The target is a DUF3008 domain-containing protein from the FCB group.

Target sequence: MPEKTPEKPMTLAERKAKEREERTKLIRKAGKGDKKALKVLSGPPYHMKVFTPEEREEYMKQQAEQS

Starting nanobody, numbered sequentially along its chain: QVQLVESGGGLVQAGDSLRLSCAASGRTSSIYAMAWFRQAPGKEREFVAAIILEYLILYYADSVRGRFTISKDNAKNTVNLRMNSLKSEDTAIYYCAARLSKETFDLPEAEDYNYWGQGTQVTVSS

Backbone model:
Amino acid sequence: MPEKTPEKPMTLAERKAKEREERTKLIRKAGKGDKKALKVLSGPPYHMKVFTPEEREEYMKQQAEQS
Amino acid sequence: QVQLVESGGGLVQAGDSLRLSCAASGRTSSIYAMAWFRQAPGKEREFVAAIILEYLILYYADSVRGRFTISKDNAKNTVNLRMNSLKSEDTAIYYCAARLSKETFDLPEAEDYNYWGQGTQVTVSS
């Protein structure tokens, strides 16, 4: 008996749930400065603007100077 | 409990710029993400832009990327939407929304946001 046969295709709901979980993990990693996660979220299909921790500090500094 | 109040809407000409603001009050320190949605007459509510406040992660709908900018104003517990190069297709009621939980969610999914403002009308005439 084959032990590893292809599983049935995921339902739409199952696929969406997996994508949500994966995206959430990437966002958390990117927020902590993971460069691989930053690169993934910045490109397709996400196209997010993701600041590195250093860029985030500079953004906050500029906001304080403009206030 | 969080309250959201939008402001800055109005009647403008195509090509103009406009800045919307969303003022948050109440337990604002617990807000994880904020977003703008819009709804034109006869259409479903459409995602516009979102910001994850702690990480400063910004996300835009394809239809507005490059024209609209979401930002936060730390001094005023306010999230802004700067809208440049406005088109008649941008005419809608713009809603501010907030999410408190860091649990799994979709940034563009309206059902994942806990609190909503009453909306501000933006009308772009040609």

All structures and binding outcomes here come from computation, and none has been measured in an experiment.

## Round 1

What happens when the binder's CDR2 takes Tyr55Lys, Leu56Asn and Leu58Ala together?

Prediction: Affinity falls sharply, and the variant cannot be placed reliably. Originally, Tyr55 rests against target Ile27 and Gly31, Leu56 against target Phe51, Arg56 and Tyr59, and Leu58 against target Lys49 and Phe51. Polar or smaller replacements probably cover this largely nonpolar surface poorly.

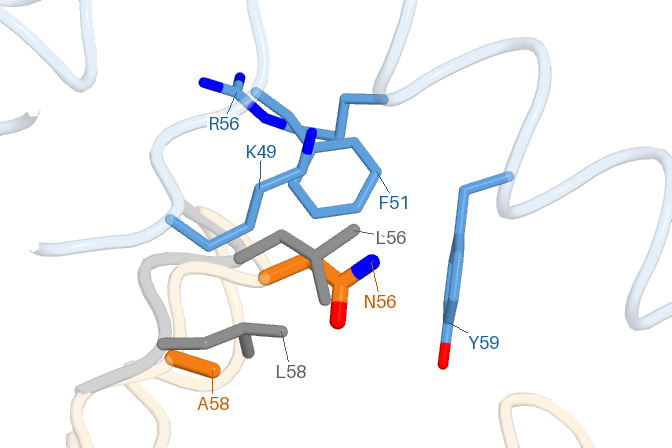
Leu56Asn and Leu58Ala overlaid on the earlier pose near target Lys49, Phe51, Arg56 and Tyr59, with old side chains gray, new ones orange and target residues blue. Dashes in these pictures mark polar contacts in a single prediction; the text counts only contacts that most of the models share.

## Round 2

How does Tyr55Asn fare on its own?

Prediction: It is expected to reduce affinity. No dependable pose emerges to compare with the tyrosine's packing and its backbone hydrogen bond with target Arg56. Asparagine may be too short and polar to cover target Ile27 and Gly31.

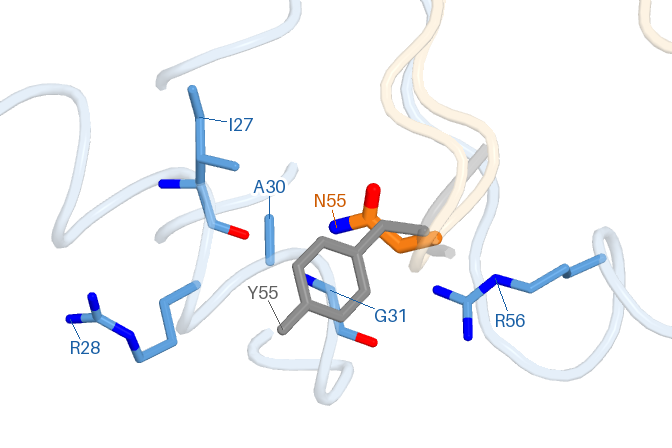
Tyr55Asn overlaid on the earlier pose near target Ile27, Gly31 and Arg56.

## Round 3

What does Leu107Trp do in the binder's CDR3?

Prediction: The variant is a poorer predicted binder. Leucine lies against target Met48, whereas the tryptophan version has no trustworthy placement. Both side chains are hydrophobic, so the indole's size or shape may be the difficulty.

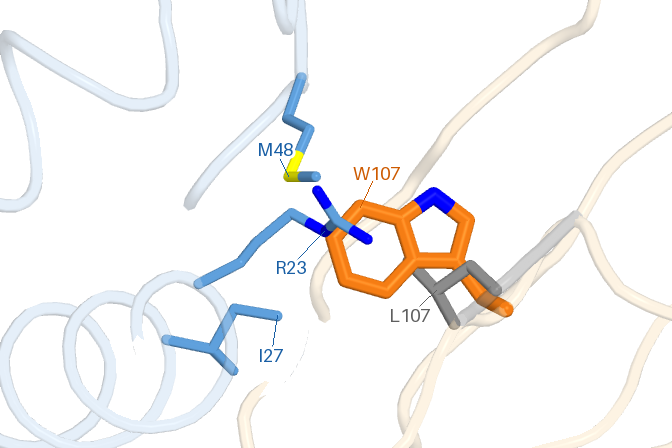
Leu107Trp with target Arg23, Ile27 and Met48.

## Round 4

What follows from Thr104Pro, also in CDR3?

Prediction: The swap is expected to enhance affinity, and it enters the running best. Threonine touches target Arg20 and shares a backbone hydrogen bond with it. Proline loses that bond but fits against Arg20, Glu21 and Thr24 on the target's helix, while binder Phe105 gains a backbone hydrogen bond with target Arg23. The rigid ring may hold the loop in a shape that suits the helix.

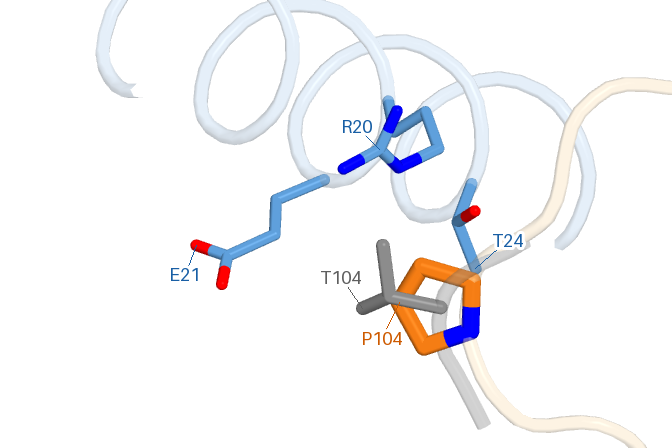
Thr104Pro with target Arg20, Glu21 and Thr24.

## Round 5

How do Leu56Ala, Leu58Phe and Tyr59Val affect the binder's CDR2?

Prediction: Together they are predicted to destabilize the complex greatly, and its arrangement becomes uncertain. The original leucines flank target Phe51, and binder Tyr59 meets target Met48. All the replacements are nonpolar, which suggests that shape matters as well as hydrophobicity, though no single swap can be blamed.

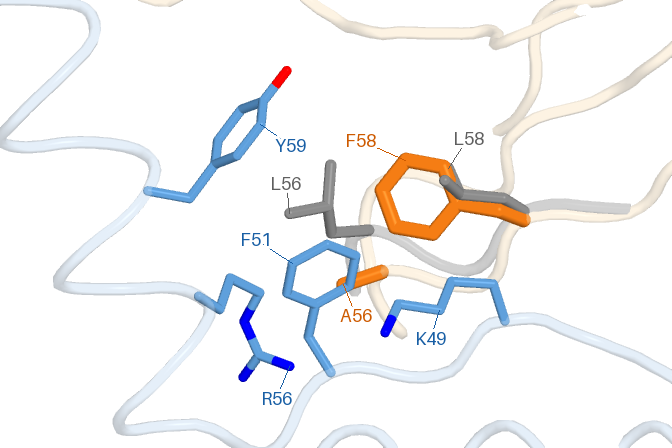
Leu56Ala and Leu58Phe overlaid on the earlier pose near target Lys49, Phe51, Arg56 and Tyr59.

## Round 6

What is the effect of Tyr32Phe in the binder's CDR1?

Prediction: Affinity falls. Tyrosine only grazes target Ile27, and phenylalanine makes no lasting contact. Binder Leu107 regains contact with target Met48, but the bond from binder Phe105 to target Arg23 disappears, as does the salt bridge from binder Asp106 to target Arg20. Removing the hydroxyl may act indirectly through CDR3.

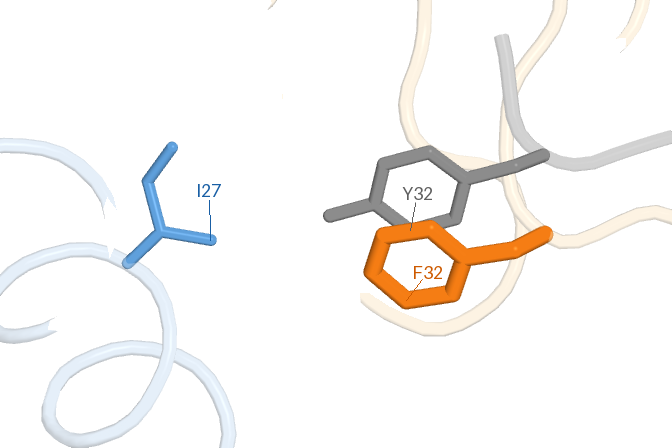
Tyr32Phe with target Ile27.

## Round 7

What comes of Ser101Pro in CDR3?

Prediction: It is predicted to diminish binding severely. Neither residue steadily touches the target. However, binder Tyr55 and Ile57 leave target Ile27, and binder Pro104 leaves target Thr24. Contacts gained from binder Arg65 to target His47 and binder Asp112 to target Arg20 apparently do not compensate. Proline here may bend the loop and shift the binder.

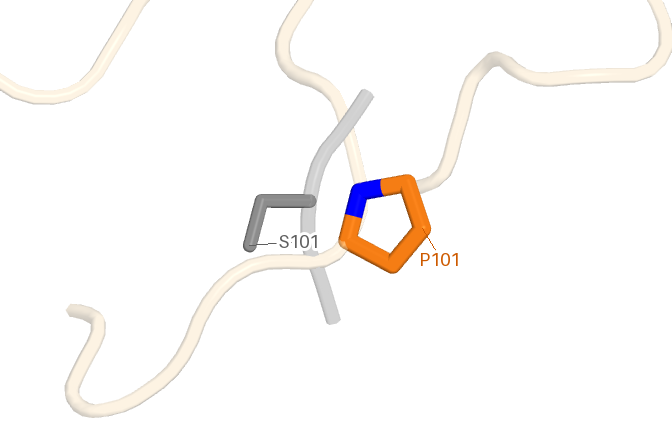
Ser101Pro, with the old binder overlaid on the new pose and no target residue near enough to draw.

## Round 8

How does the binder respond to Tyr32Asp in CDR1 with Lys102His and Glu103Asp in CDR3?

Prediction: This is a much poorer predicted binder, with no reliable pose. Beforehand, Tyr32 brushes target Ile27, Lys102 brushes target Thr24, and Glu103 has no stable partner. Such light contacts do not explain the large drop.

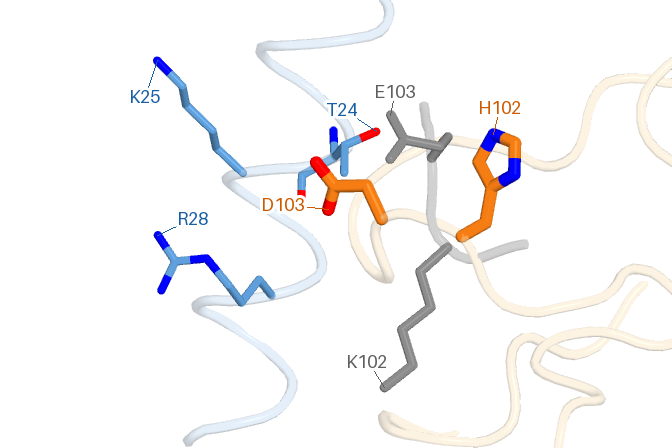
Lys102His and Glu103Asp overlaid on the earlier pose near target Thr24, Lys25 and Arg28.

## Round 9

What does Leu56Ile change in CDR2?

Prediction: The swap is expected to reduce affinity. Isoleucine keeps leucine's contacts with target Phe51, Arg56 and Tyr59 and adds target Met60, so the contacts alone do not account for the result. Branching closer to the backbone may fit less comfortably.

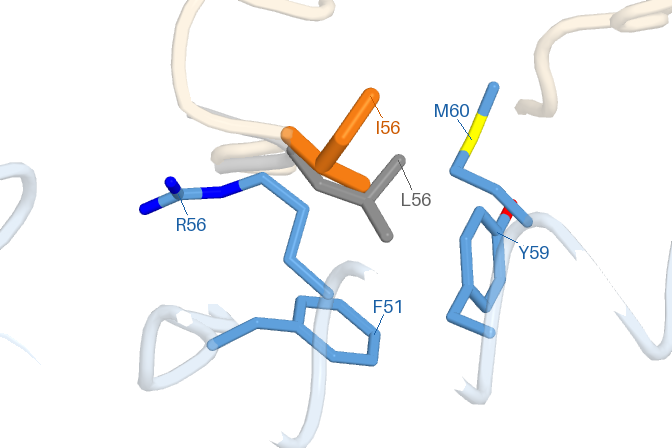
Leu56Ile with target Phe51, Arg56, Tyr59 and Met60.

## Round 10

How does Tyr55Gln fare in CDR2?

Prediction: Affinity falls steeply, and the binder's position is unresolved. Glutamine is longer than the asparagine of round 2, but it too lacks the broad ring that tyrosine lays over target Ile27 and Gly31. That surface seems poorly served by an amide.

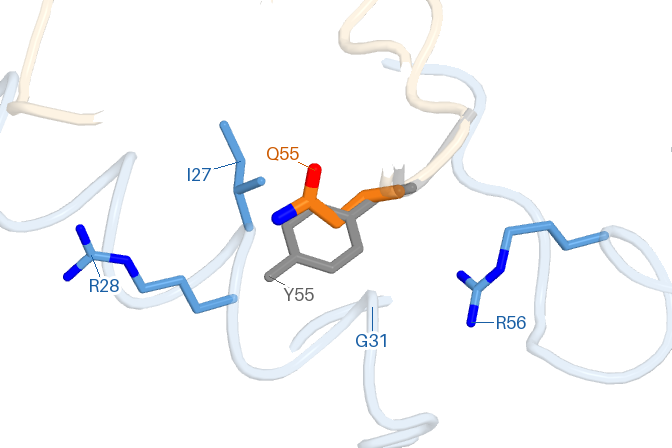
Tyr55Gln overlaid in close-up with target Ile27, Arg28, Gly31 and Arg56.

## Round 11

What happens with Tyr55Trp and Tyr59Phe in CDR2, plus Asp106Glu in CDR3?

Prediction: The combination is predicted to destabilize the complex. Binder Phe59 still meets target Met48, and Glu106 preserves the salt bridges to target Arg20 and Arg23. Trp55 keeps target Gly31 and reaches target Lys32, but loses target Ile27 and the hydrogen bond with target Arg56. Tryptophan is therefore the likeliest cause, although it is not tested alone.

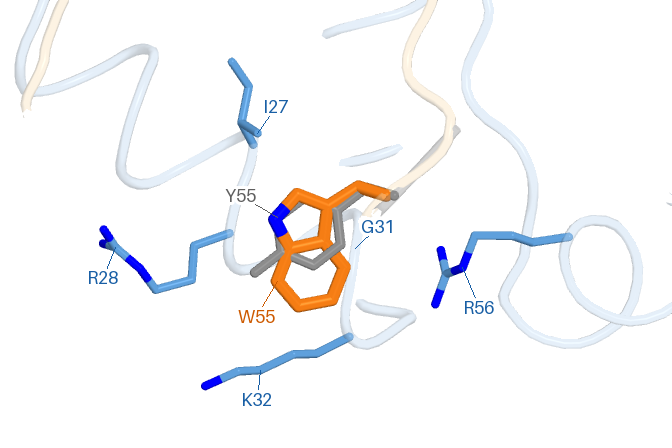
Tyr55Trp with target Ile27, Gly31, Lys32 and Arg56.

## Round 12

What do Ile52Leu, Tyr55Phe and Leu56Phe do to CDR2?

Prediction: They are expected to reduce affinity greatly, and no convincing pose remains. In the running best, Ile52 and Tyr55 share target Ile27, while Leu56 sits against target Phe51. Altered branching, a missing hydroxyl or added bulk could each disturb that fit.

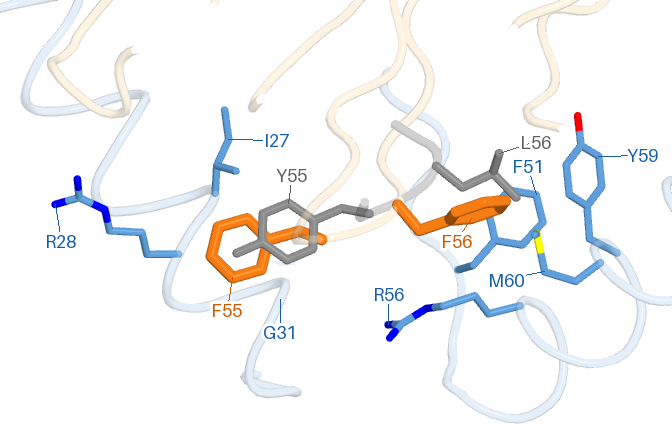
Tyr55Phe and Leu56Phe with target Ile27, Gly31, Phe51, Arg56 and Tyr59.

## Round 13

What results from Tyr32Phe in CDR1 with Arg99Leu and Pro108Asp in CDR3?

Prediction: The variant is a better predicted binder, and all three swaps join the running best. None of the new residues steadily contacts the target. Instead, binder Glu103 gains packing and a salt bridge with target Arg28, and binder Pro104 gains a backbone hydrogen bond with target Arg20. Binder Ile57, Pro104 and Phe105 give up contacts with target Ile27, Thr24 and Arg23, respectively.

The swaps may reposition CDR3, and they make it more negative beside an arginine-rich helix. Since Tyr32Phe alone lowers predicted affinity, the gain presumably depends on one or both of its companions.

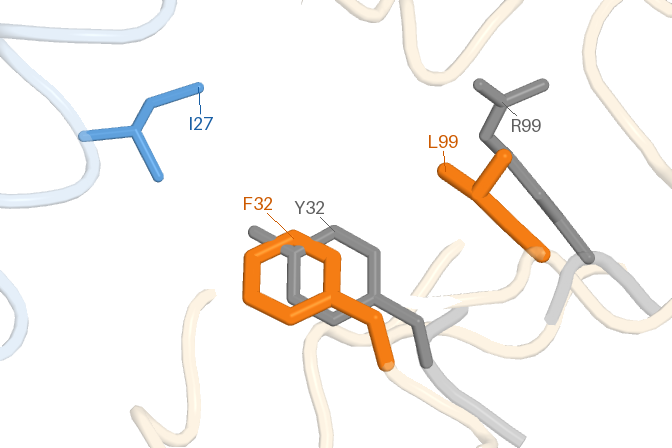
Tyr32Phe and Arg99Leu with target Ile27.

## Round 14

How does Asp112Pro affect CDR3?

Prediction: It is predicted to diminish binding. Aspartate forms a salt bridge with target Arg20, which uncharged proline cannot replace. Binder Pro104 also loses its hydrogen bond with that arginine, although binder Ile57 returns to target Ile27. The weaker hold on Arg20 probably explains the decline.

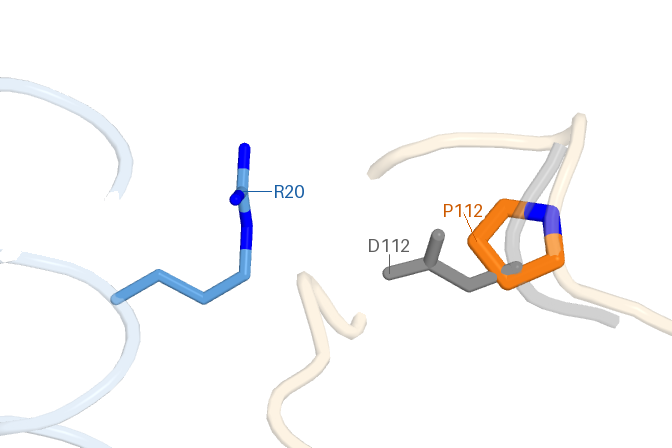
Asp112Pro with target Arg20.

## Round 15

What is the effect of Ile57Val in CDR2?

Prediction: Affinity falls a long way. Valine still touches target Met48 and Val50, and binder Leu56 gains a main-chain hydrogen bond with target Phe51, while binder Glu103 loses its packing against target Arg28. The smaller side chain may leave a gap, but the contacts hardly explain so large an effect.

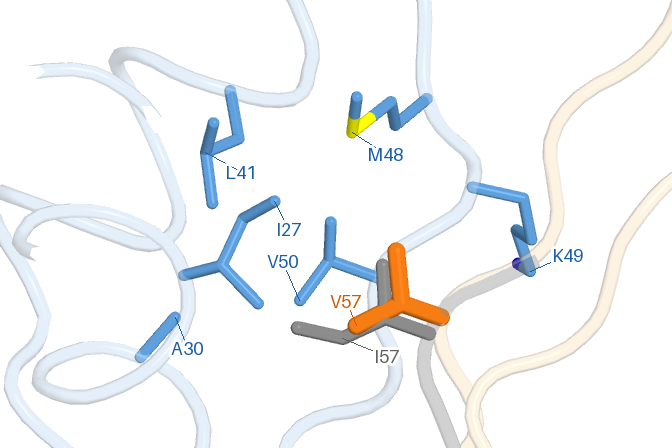
Ile57Val with target Ile27, Leu41, Met48 and Val50.

## Round 16

What follows from Asp106Tyr in CDR3?

Prediction: The swap is predicted to destabilize the complex substantially. Tyrosine touches target Arg20 and Arg23 and hydrogen-bonds to target Glu19, but cannot reproduce aspartate's salt bridges to those arginines. Binder Glu103 also releases target Arg28. Binder Asp108 now pairs with target Arg23 and binder Tyr55 touches target Arg28, yet negative charge at 106 seems more valuable.

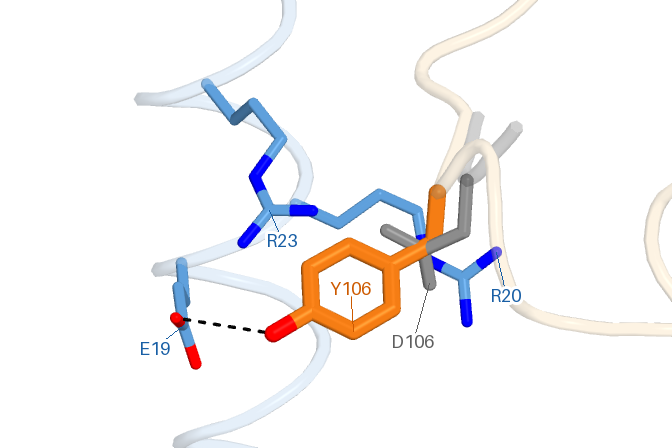
Asp106Tyr with target Glu19, Arg20 and Arg23.

## Round 17

What does Leu58Pro do in CDR2?

Prediction: Affinity falls sharply. Leucine contacts target Lys49 and Phe51, and its backbone hydrogen-bonds to that of Lys49. Proline, which has no backbone NH, loses the bond and only skims target Met48 and Lys49, a likely reason for the drop. Binder Glu103 also leaves target Arg28, and binder Leu56 replaces binder Lys72 against target Met60.

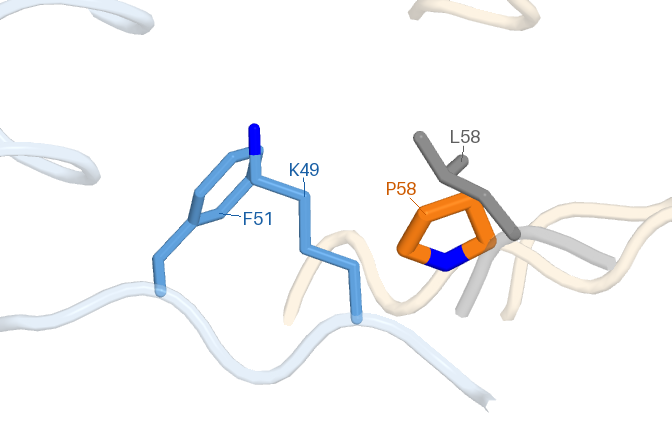
Leu58Pro with target Lys49 and Phe51.

## Round 18

How does Leu58Ile fare in CDR2?

Prediction: It is predicted to boost binding and becomes part of the running best. Isoleucine retains the backbone bond and packing with target Lys49, though it no longer touches target Phe51, and binder Ile52 leaves target Ile27. These losses do not explain the gain. Isoleucine's branching may favor an extended backbone suited to pairing with the target's loop.

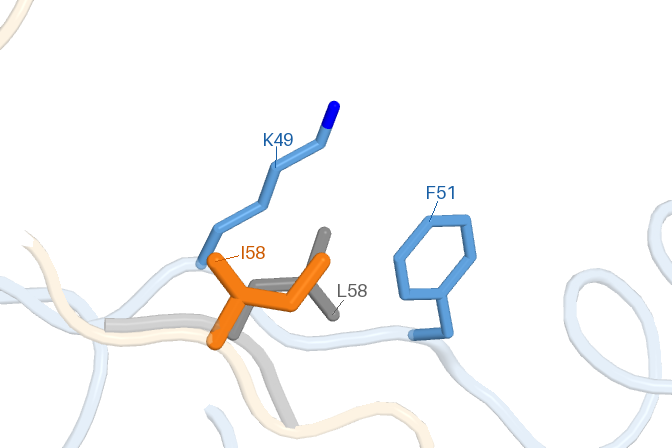
Leu58Ile with target Lys49 and Phe51.

## What the predictions favor

The best design overall comes from round 18 and carries Tyr32Phe, Leu58Ile, Arg99Leu, Thr104Pro and Pro108Asp. It is a far better predicted binder than the starting nanobody, with moderate confidence in its modelled interface.

Final sequence: QVQLVESGGGLVQAGDSLRLSCAASGRTSSIFAMAWFRQAPGKEREFVAAIILEYLIIYYADSVRGRFTISKDNAKNTVNLRMNSLKSEDTAIYYCAALLSKEPFDLDEAEDYNYWGQGTQVTVSS

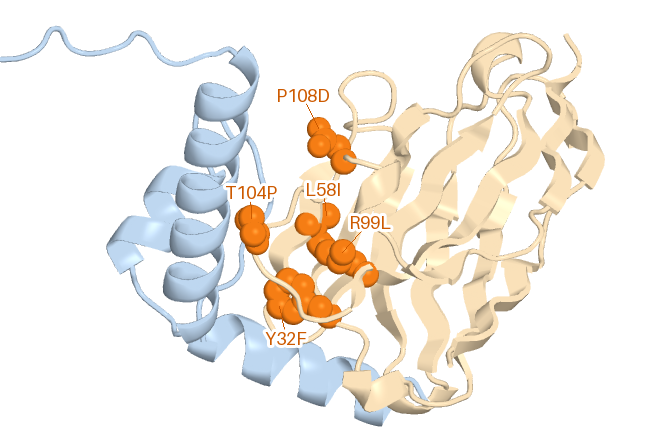
The whole final complex, with the target pale blue, the binder pale orange and side chains changed from the start as orange spheres.

In CDR2, the predictions favor closely fitted hydrophobic and aromatic side chains. Binder Tyr55 covers target Ile27 and Gly31, and Leu56 meets target Phe51, Arg56 and Tyr59. Binder Ile57 and Tyr59 lie against target Met48, while Ile58 pairs its backbone with target Lys49. Framework Lys72 adds contacts with target Tyr59, Met60 and Gln63.

In CDR3, they favor acidic residues facing the target's arginines: binder Glu103 for Arg28, Asp106 for Arg20 and Arg23, and Asp112 for Arg20. Binder Pro104 supplies a rigid ring against target Arg20 and Glu21, and Phe105 an aromatic one against target Thr24 and Ile27.

The predictions argue against amides at binder position 55, even modest reshaping at 56 or 57, tryptophan at 107, and removing the charge at 106 or 112. Proline is favored at 104, but is best avoided at 58, 101 and 112.